# Mutating a Minibinder Against a Stage 0 Sporulation Protein A Homolog

The target was the stage 0 sporulation protein A homolog from Anaerostipes.

Target sequence: MVQRIVICDDNKKELEDAARLIREFFDEIKKDIEITQYRSGQSLVEDCQNGKIYPDILFIDIEMNGLTGIETVKYINQSIPQCSVVYMTNYLEYATEVYTTDHIYYVMKYELKQRLPEIYQKWLHLNQEYNEKVQIPIKNSGFEIVRLKDILYAERKNRITYIFTEKKVIQTKMKIVELEEILDESKIVRCHASFMVGMCHIIRFQREEILVKDGTKIPVSRRYQKEVREKYLQWFESHLF

Starting binder sequence: NFFERQLTSLSNFGDFLRQVIAIGDAADGDDEDAAADRALARRARRILRRVRRIRRRLRRQYRRYLRQ

Co-folded model of the target and the binder:
Amino acid sequence: MVQRIVICDDNKKELEDAARLIREFFDEIKKDIEITQYRSGQSLVEDCQNGKIYPDILFIDIEMNGLTGIETVKYINQSIPQCSVVYMTNYLEYATEVYTTDHIYYVMKYELKQRLPEIYQKWLHLNQEYNEKVQIPIKNSGFEIVRLKDILYAERKNRITYIFTEKKVIQTKMKIVELEEILDESKIVRCHASFMVGMCHIIRFQREEILVKDGTKIPVSRRYQKEVREKYLQWFESHLF
Amino acid sequence: NFFERQLTSLSNFGDFLRQVIAIGDAADGDDEDAAADRALARRARRILRRVRRIRRRLRRQYRRYLRQ
């Protein structure tokens, strides 16, 4: 599948230099990509609004005249949430406003070449997590397709397993142990005989209890405490940036 | 706001890391379980140092943001 890379920088020379470095990197790893260059955030936003472009990865300068990099990324975060953002800058200090946006990397322009392998690996990891899906059997021989990242937790109660997701609650006859067989254990872990939890949705992890981002408190039984602790530490370390 | 959410998240994870460390420090056997607990504690200590650096940077950035 061809990936759409967008580079946005109002400085023509720096824009062309970034495009060249990015092209060289993807050529070296033998990946087909399409690079589209923009010299303003406004023109990028307009093309996104008109359906002319749908970026997979956006490399964007923070300091641009007119619509700023931060303002542009706020639009992208809202309208194209799958798009991964890499900020580029010439300055050593971080602009505090970058923390008001979702982005996967912040790089000095002079370090772009050296950091591209690391940026690409981060993007691969996050893209796989964002799109990974599972089929959950439901009543009447049907299936629900659910993204793994959308699963907050699952609870087995009275022969029915309730899977609480970002959007809805799914009911399945699958037992928790059967769910363990089809769900990626590095992302969703069993914490109790009757419960599983999505690690990216944990707000607070305590010895006997997990607080999920929707306010739900999930028990952690003694039998599972060691395994859950180990898996959560591994998960958090791989996502700590 | 964003800064408060991030600082709270890092504080909560810090508490989890300290829990892992305390369990490993209390492990005094030479069996497989005790060795695993101590290894996880060592890893948690490295991560905790990194978390503390990130928190300090975010607090400085938050103070700067509040003065704007």

All structures here were modelled, and every effect on binding is a prediction drawn from them, not a measurement.

## 1. Methionine in place of Phe16

The starting design served as the first template, the best design so far against which a mutation was judged. Its Phe16, in helix 1, packed against the target's Phe205, Arg229, Tyr232 and Leu233.

With methionine there, predicted binding was far weaker, and the mutation was discarded. The complex could not be modelled reliably. A flexible chain probably could not replace the broad, rigid face of an aromatic ring.

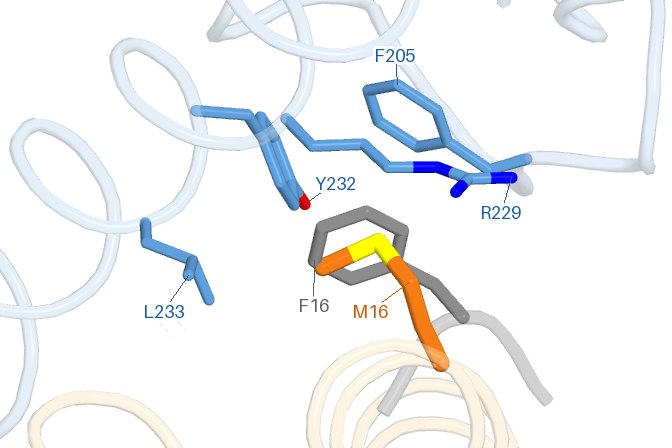
Methionine (orange) in place of binder Phe16 (gray), with target Phe205, Arg229, Tyr232 and Leu233 (blue). Throughout, dashed lines are the polar contacts of just the one model drawn; the text counts only contacts that most of the models share.

## 2. Serine in place of Arg64

Arg64, near the end of the binder's helix 2, only grazed the target's Glu93 and Thr96.

The serine variant underperformed in silico and was dropped. Ser64 made no lasting contact, and binder Val20 lost its packing on target Arg229 and Leu233. A long, positively charged side chain may have been useful near the acidic Glu93.

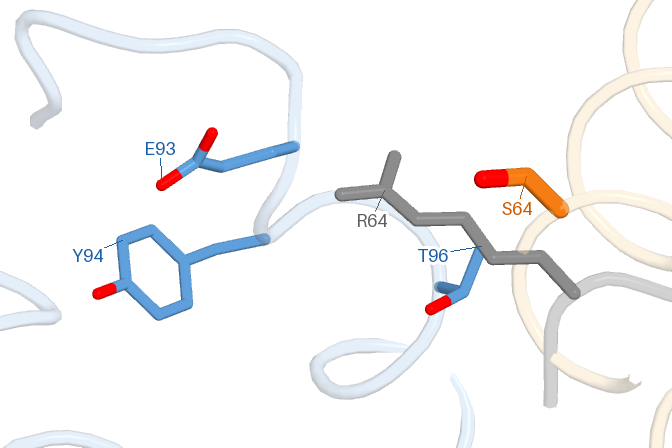
Serine in place of binder Arg64, with target Glu93, Tyr94 and Thr96.

## 3. Lysine in place of Arg64

This step again replaced the arginine that brushed target Glu93 and Thr96.

Predicted binding was essentially unchanged, so the template kept arginine. Lys64 formed a salt bridge with Glu93, while binder Val20 lost contact with target Arg229. Together with the serine result, this suggested that either long, basic residue would serve.

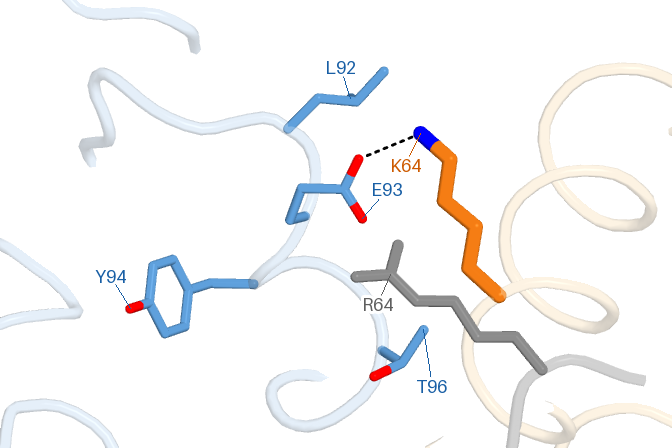
Lysine in place of binder Arg64, with target Leu92, Glu93, Tyr94 and Thr96.

## 4. Glycine in place of Ile23

Ile23, in the binder's helix 1, rested against the target's Arg229.

The modelled interface deteriorated, and isoleucine stayed. Gly23 had no steady contact, and the binder's Gln19 and Val20 lost their packing on target Arg207 and Arg229, respectively. Glycine offers no side chain and tends to loosen helices, which may explain why the loss spread to its neighbours.

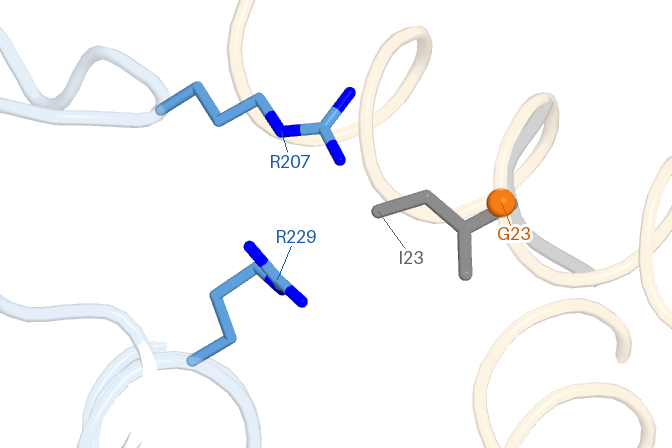
Glycine in place of binder Ile23, with target Arg207 and Arg229.

## 5. Histidine in place of Phe3

At the start of helix 1, binder Phe3 lay against the target's Thr96 and Tyr99.

This variant was predicted to bind far worse and was set aside. No trustworthy binding arrangement emerged. Histidine's smaller, more polar ring was probably a poor substitute for a six-membered aromatic ring.

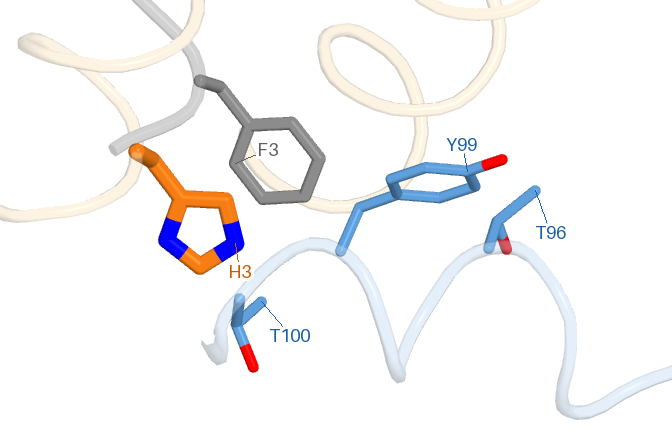
Histidine in place of binder Phe3, with target Thr96, Tyr99 and Thr100.

## 6. Methionine in place of Gln19

Gln19, in the binder's helix 1, packed against Arg207 in a target loop.

Predicted binding was stronger, and this variant became the template. Met19 kept the Arg207 contact and also reached target Phe205, Gln206 and Arg229. Its flexible, nonpolar chain probably suited the phenyl ring and the hydrocarbon stems of the arginines better than an amide did. The gain came even though binder Val20 lost contact with target Arg229 and Leu233, and binder Leu58 with target Tyr99.

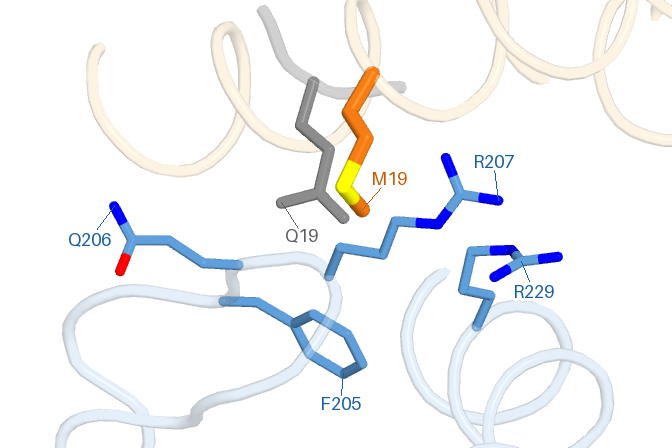
Methionine in place of binder Gln19, with target Phe205, Gln206, Arg207 and Arg229.

## 7. Histidine in place of Arg43

From helix 2, binder Arg43 packed on the target's Leu233 and formed a salt bridge with its Glu237.

The variant performed about as well as the template in silico and was not adopted. His43 packed against both residues and hydrogen-bonded to Glu237. That polar contact apparently made up for the salt bridge.

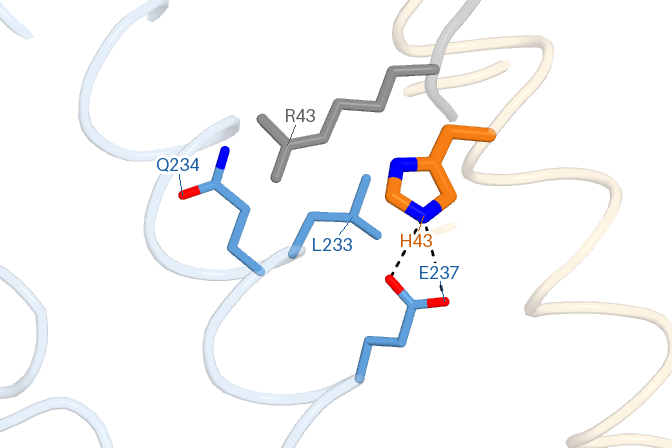
Histidine in place of binder Arg43, with target Leu233, Gln234 and Glu237.

## 8. Leucine in place of Phe16

In the Met19 template, binder Phe16 still sat among target Phe205, Arg229, Tyr232 and Leu233.

Leucine sharply reduced predicted binding and was rejected. As with methionine at this position, the model gave no dependable complex. Hydrophobicity alone seemed insufficient, pointing to the size and flat shape of the ring.

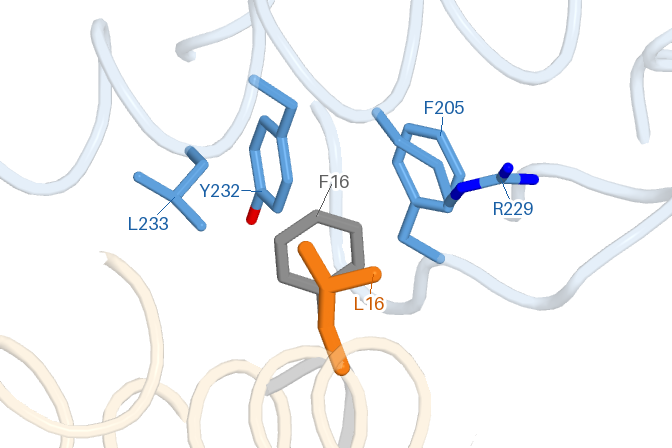
Leucine in place of binder Phe16, with the variant laid onto the earlier design's pose beside target Phe205, Arg229, Tyr232 and Leu233.

## 9. Aspartate in place of Leu17

Leu17, in the binder's helix 1, made only glancing contact with the target's Leu233.

The aspartate variant was predicted to bind much worse, so leucine remained. Its placement on the target was uncertain, and losing so light a contact hardly explained the result. Aspartate favors helices poorly and is costly to bury, so it may have disturbed the binder's own fold or its nonpolar face.

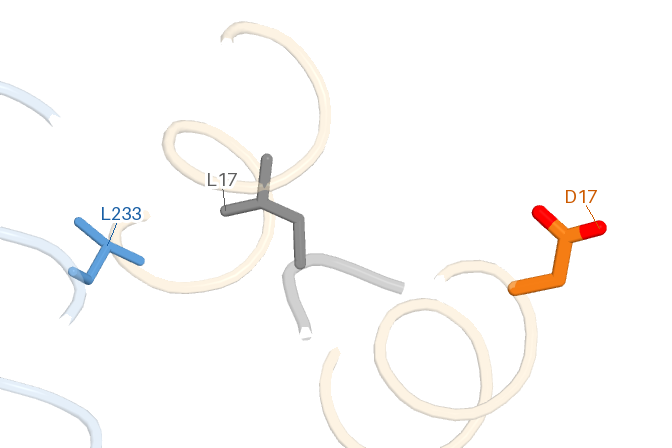
Aspartate in place of binder Leu17, with the variant laid onto the earlier design's pose beside target Leu233.

## 10. Serine in place of Asp37

Asp37, in the binder's helix 2, formed a salt bridge with the target's Lys226.

Predicted binding held about level, and the template was retained. Ser37 had no persistent contact, while binder Gln61 gained packing on target Thr96. The salt bridge probably contributed little, as is common for ion pairs exposed to water.

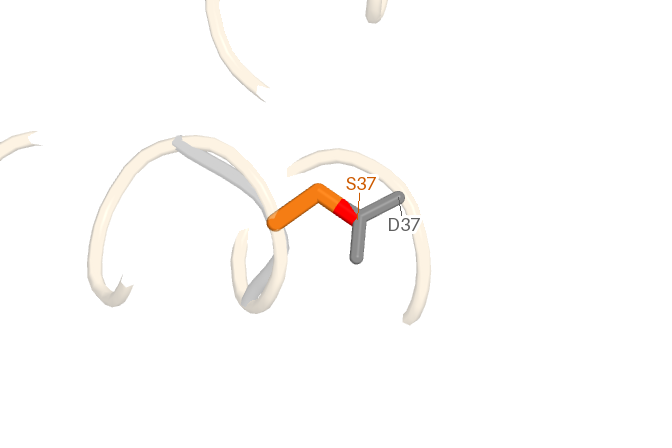
Serine in place of binder Asp37, with the old binder laid onto the new pose and no target residue near enough to draw.

## 11. Arginine in place of Gln6

Gln6, early in the binder's helix 1, had no steady contact with the target.

The arginine variant outperformed the template in silico and replaced it, carrying Met19 along. Arg6 merely brushed the target's Leu240, so the contacts did not explain the improvement.

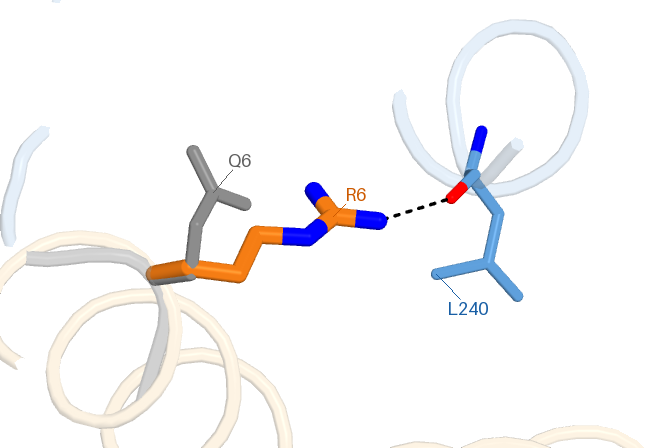
Arginine in place of binder Gln6, with the old binder laid onto the new pose beside target Leu240.

## 12. Methionine in place of Leu40

Leu40, in the binder's helix 2, lay against Arg229, Glu230 and Leu233 on a target helix.

There was no appreciable change in predicted binding, and leucine was kept. Met40 still touched Arg229 and Glu230 but no longer Leu233. This site appeared to accept nonpolar side chains of similar size but different shape.

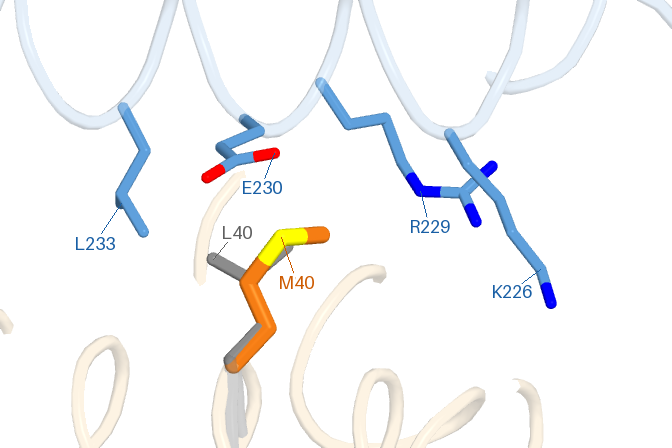
Methionine in place of binder Leu40, with the old binder laid onto the new pose beside target Lys226, Arg229, Glu230 and Leu233.

## 13. Glutamine in place of Phe16

The template now held Arg6 and Met19, and its Phe16 continued to contact target Phe205, Arg229, Tyr232 and Leu233.

Predicted binding was far weaker with glutamine, which was discarded. Once more, no reliable complex was obtained. A polar amide was likely unwelcome in this largely nonpolar site, but the methionine and leucine results implicated the missing ring as the common cause.

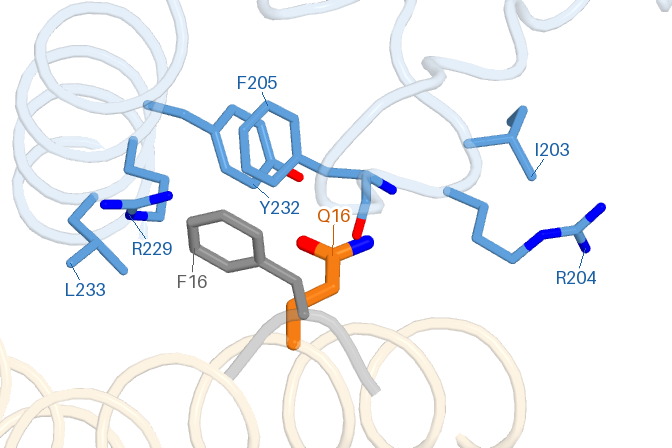
Glutamine in place of binder Phe16, with target Ile203, Arg204, Phe205, Arg229, Tyr232 and Leu233.

## 14. Tryptophan in place of Phe13

Binder Phe13, about a helical turn before Phe16, packed against the target's aromatic Tyr232 and Phe236.

The modelled interface deteriorated, and the mutation was not carried forward. Trp13 kept Phe236 but lost Tyr232. Binder Ile47 and Val51 gained contact with Phe236, while Val51 left target Leu240. The bulkier indole probably did not fit the same space and forced less favorable packing.

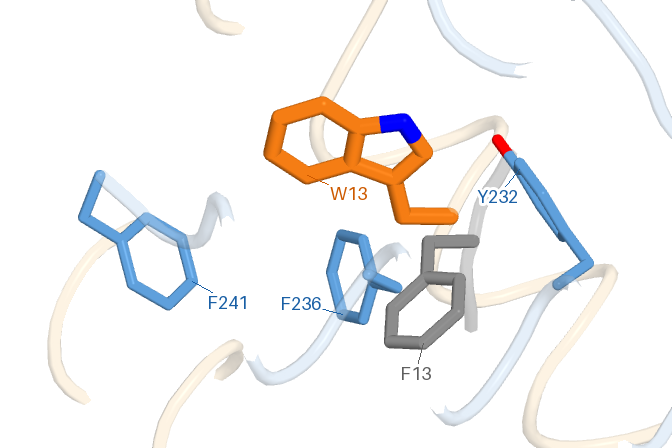
Tryptophan in place of binder Phe13, with target Tyr232, Phe236 and Phe241.

## 15. Tyrosine in place of Phe3

In the current template, binder Phe3 made only faint contact with the target's Thr96.

Predicted binding improved, and the tyrosine variant became the template. The binder shifted on the target, with Tyr3 hydrogen-bonding to target Glu71 and Lys74 and packing along Lys74. Binder Arg6 gained a salt bridge with target Asp102 and a hydrogen bond to the backbone of Thr100. Binder Phe2 moved from target Tyr99 to Lys74, and binder Val51 lost target Leu240.

Unlike histidine, tyrosine preserved the six-membered ring and added a hydroxyl at its tip. That reach to polar partners probably favored the new arrangement, although the contacts gained elsewhere may also have contributed.

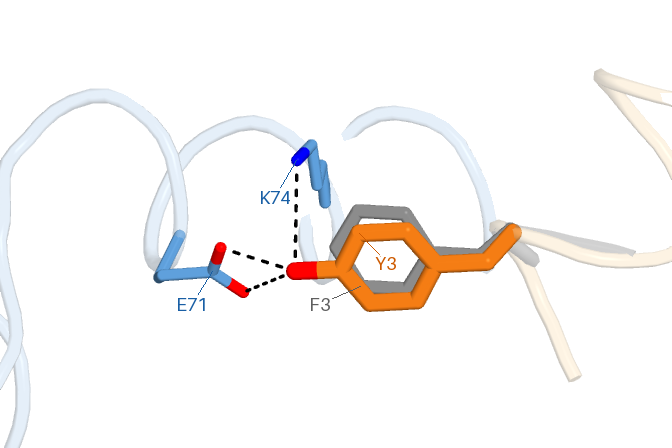
Tyrosine in place of binder Phe3, with the old binder laid onto the new pose beside target Glu71 and Lys74.

## 16. Tryptophan in place of Phe2

Phe2, beside Tyr3 at the binder's N-terminus, packed on Lys74 and Asn77 in a target helix.

The variant underperformed in silico, leaving the template as it was. Trp2 lay against target Tyr99 and Thr100 instead. Binder Tyr3 and Gln61 gained packing on target Thr100 and Thr96, respectively, but Tyr3 lost its hold on Lys74 and binder Arg6 lost its hydrogen bond to the Thr100 backbone. The larger ring seemed to gain packing at the expense of its neighbours' polar contacts.

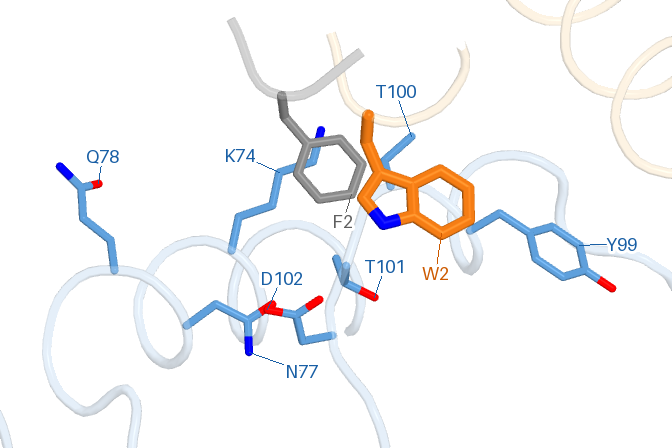
Tryptophan in place of binder Phe2, with target Lys74, Asn77, Gln78, Tyr99, Thr100, Thr101 and Asp102.

## The final design and what the target favors

The best design came from step 15 and carried tyrosine in place of Phe3, arginine in place of Gln6 and methionine in place of Gln19. It was predicted to bind far better than the starting design, and its interface was modelled with confidence.

Final binder sequence: NFYERRLTSLSNFGDFLRMVIAIGDAADGDDEDAAADRALARRARRILRRVRRIRRRLRRQYRRYLRQ

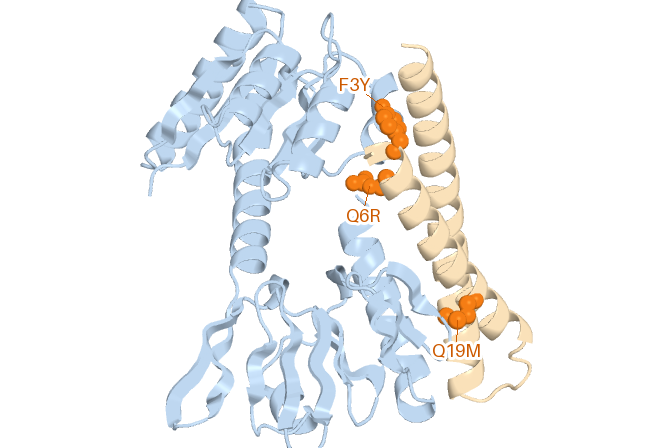
The final complex, with the target in pale blue, the binder in pale orange and the side chains that differ from the start as orange spheres.

The predictions favored a nonpolar core on binder helix 1, against the target's Phe205, Arg229, Tyr232, Leu233 and Phe236. Phenylalanine was preferred at position 16 over every replacement tried, and at position 13 over tryptophan. Met19 and Ile23 extended this packing across target Arg207 and Arg229, showing that charged residues can also offer nonpolar surface.

At the binder's N-terminus, the models favored Phe2 against target Lys74 and Asn77, and a hydroxyl-bearing ring at position 3 to reach Glu71 and Lys74. They also favored arginine at position 6, which ultimately paired with target Asp102.

Binder helix 2 was more permissive where tested. Position 37 tolerated serine, 40 took leucine or methionine, 43 took arginine or histidine opposite target Glu237, and 64 took either long, basic residue. Its Ile47, Ile54, Arg57, Leu58 and Gln61 also contacted the target, as did Asn12 on helix 1, but these were never varied.

The predictions argued most strongly against losing the ring at binder position 16, or placing histidine at 3 or aspartate at 17. They also disfavored tryptophan at 2 or 13, glycine at 23 and serine at 64.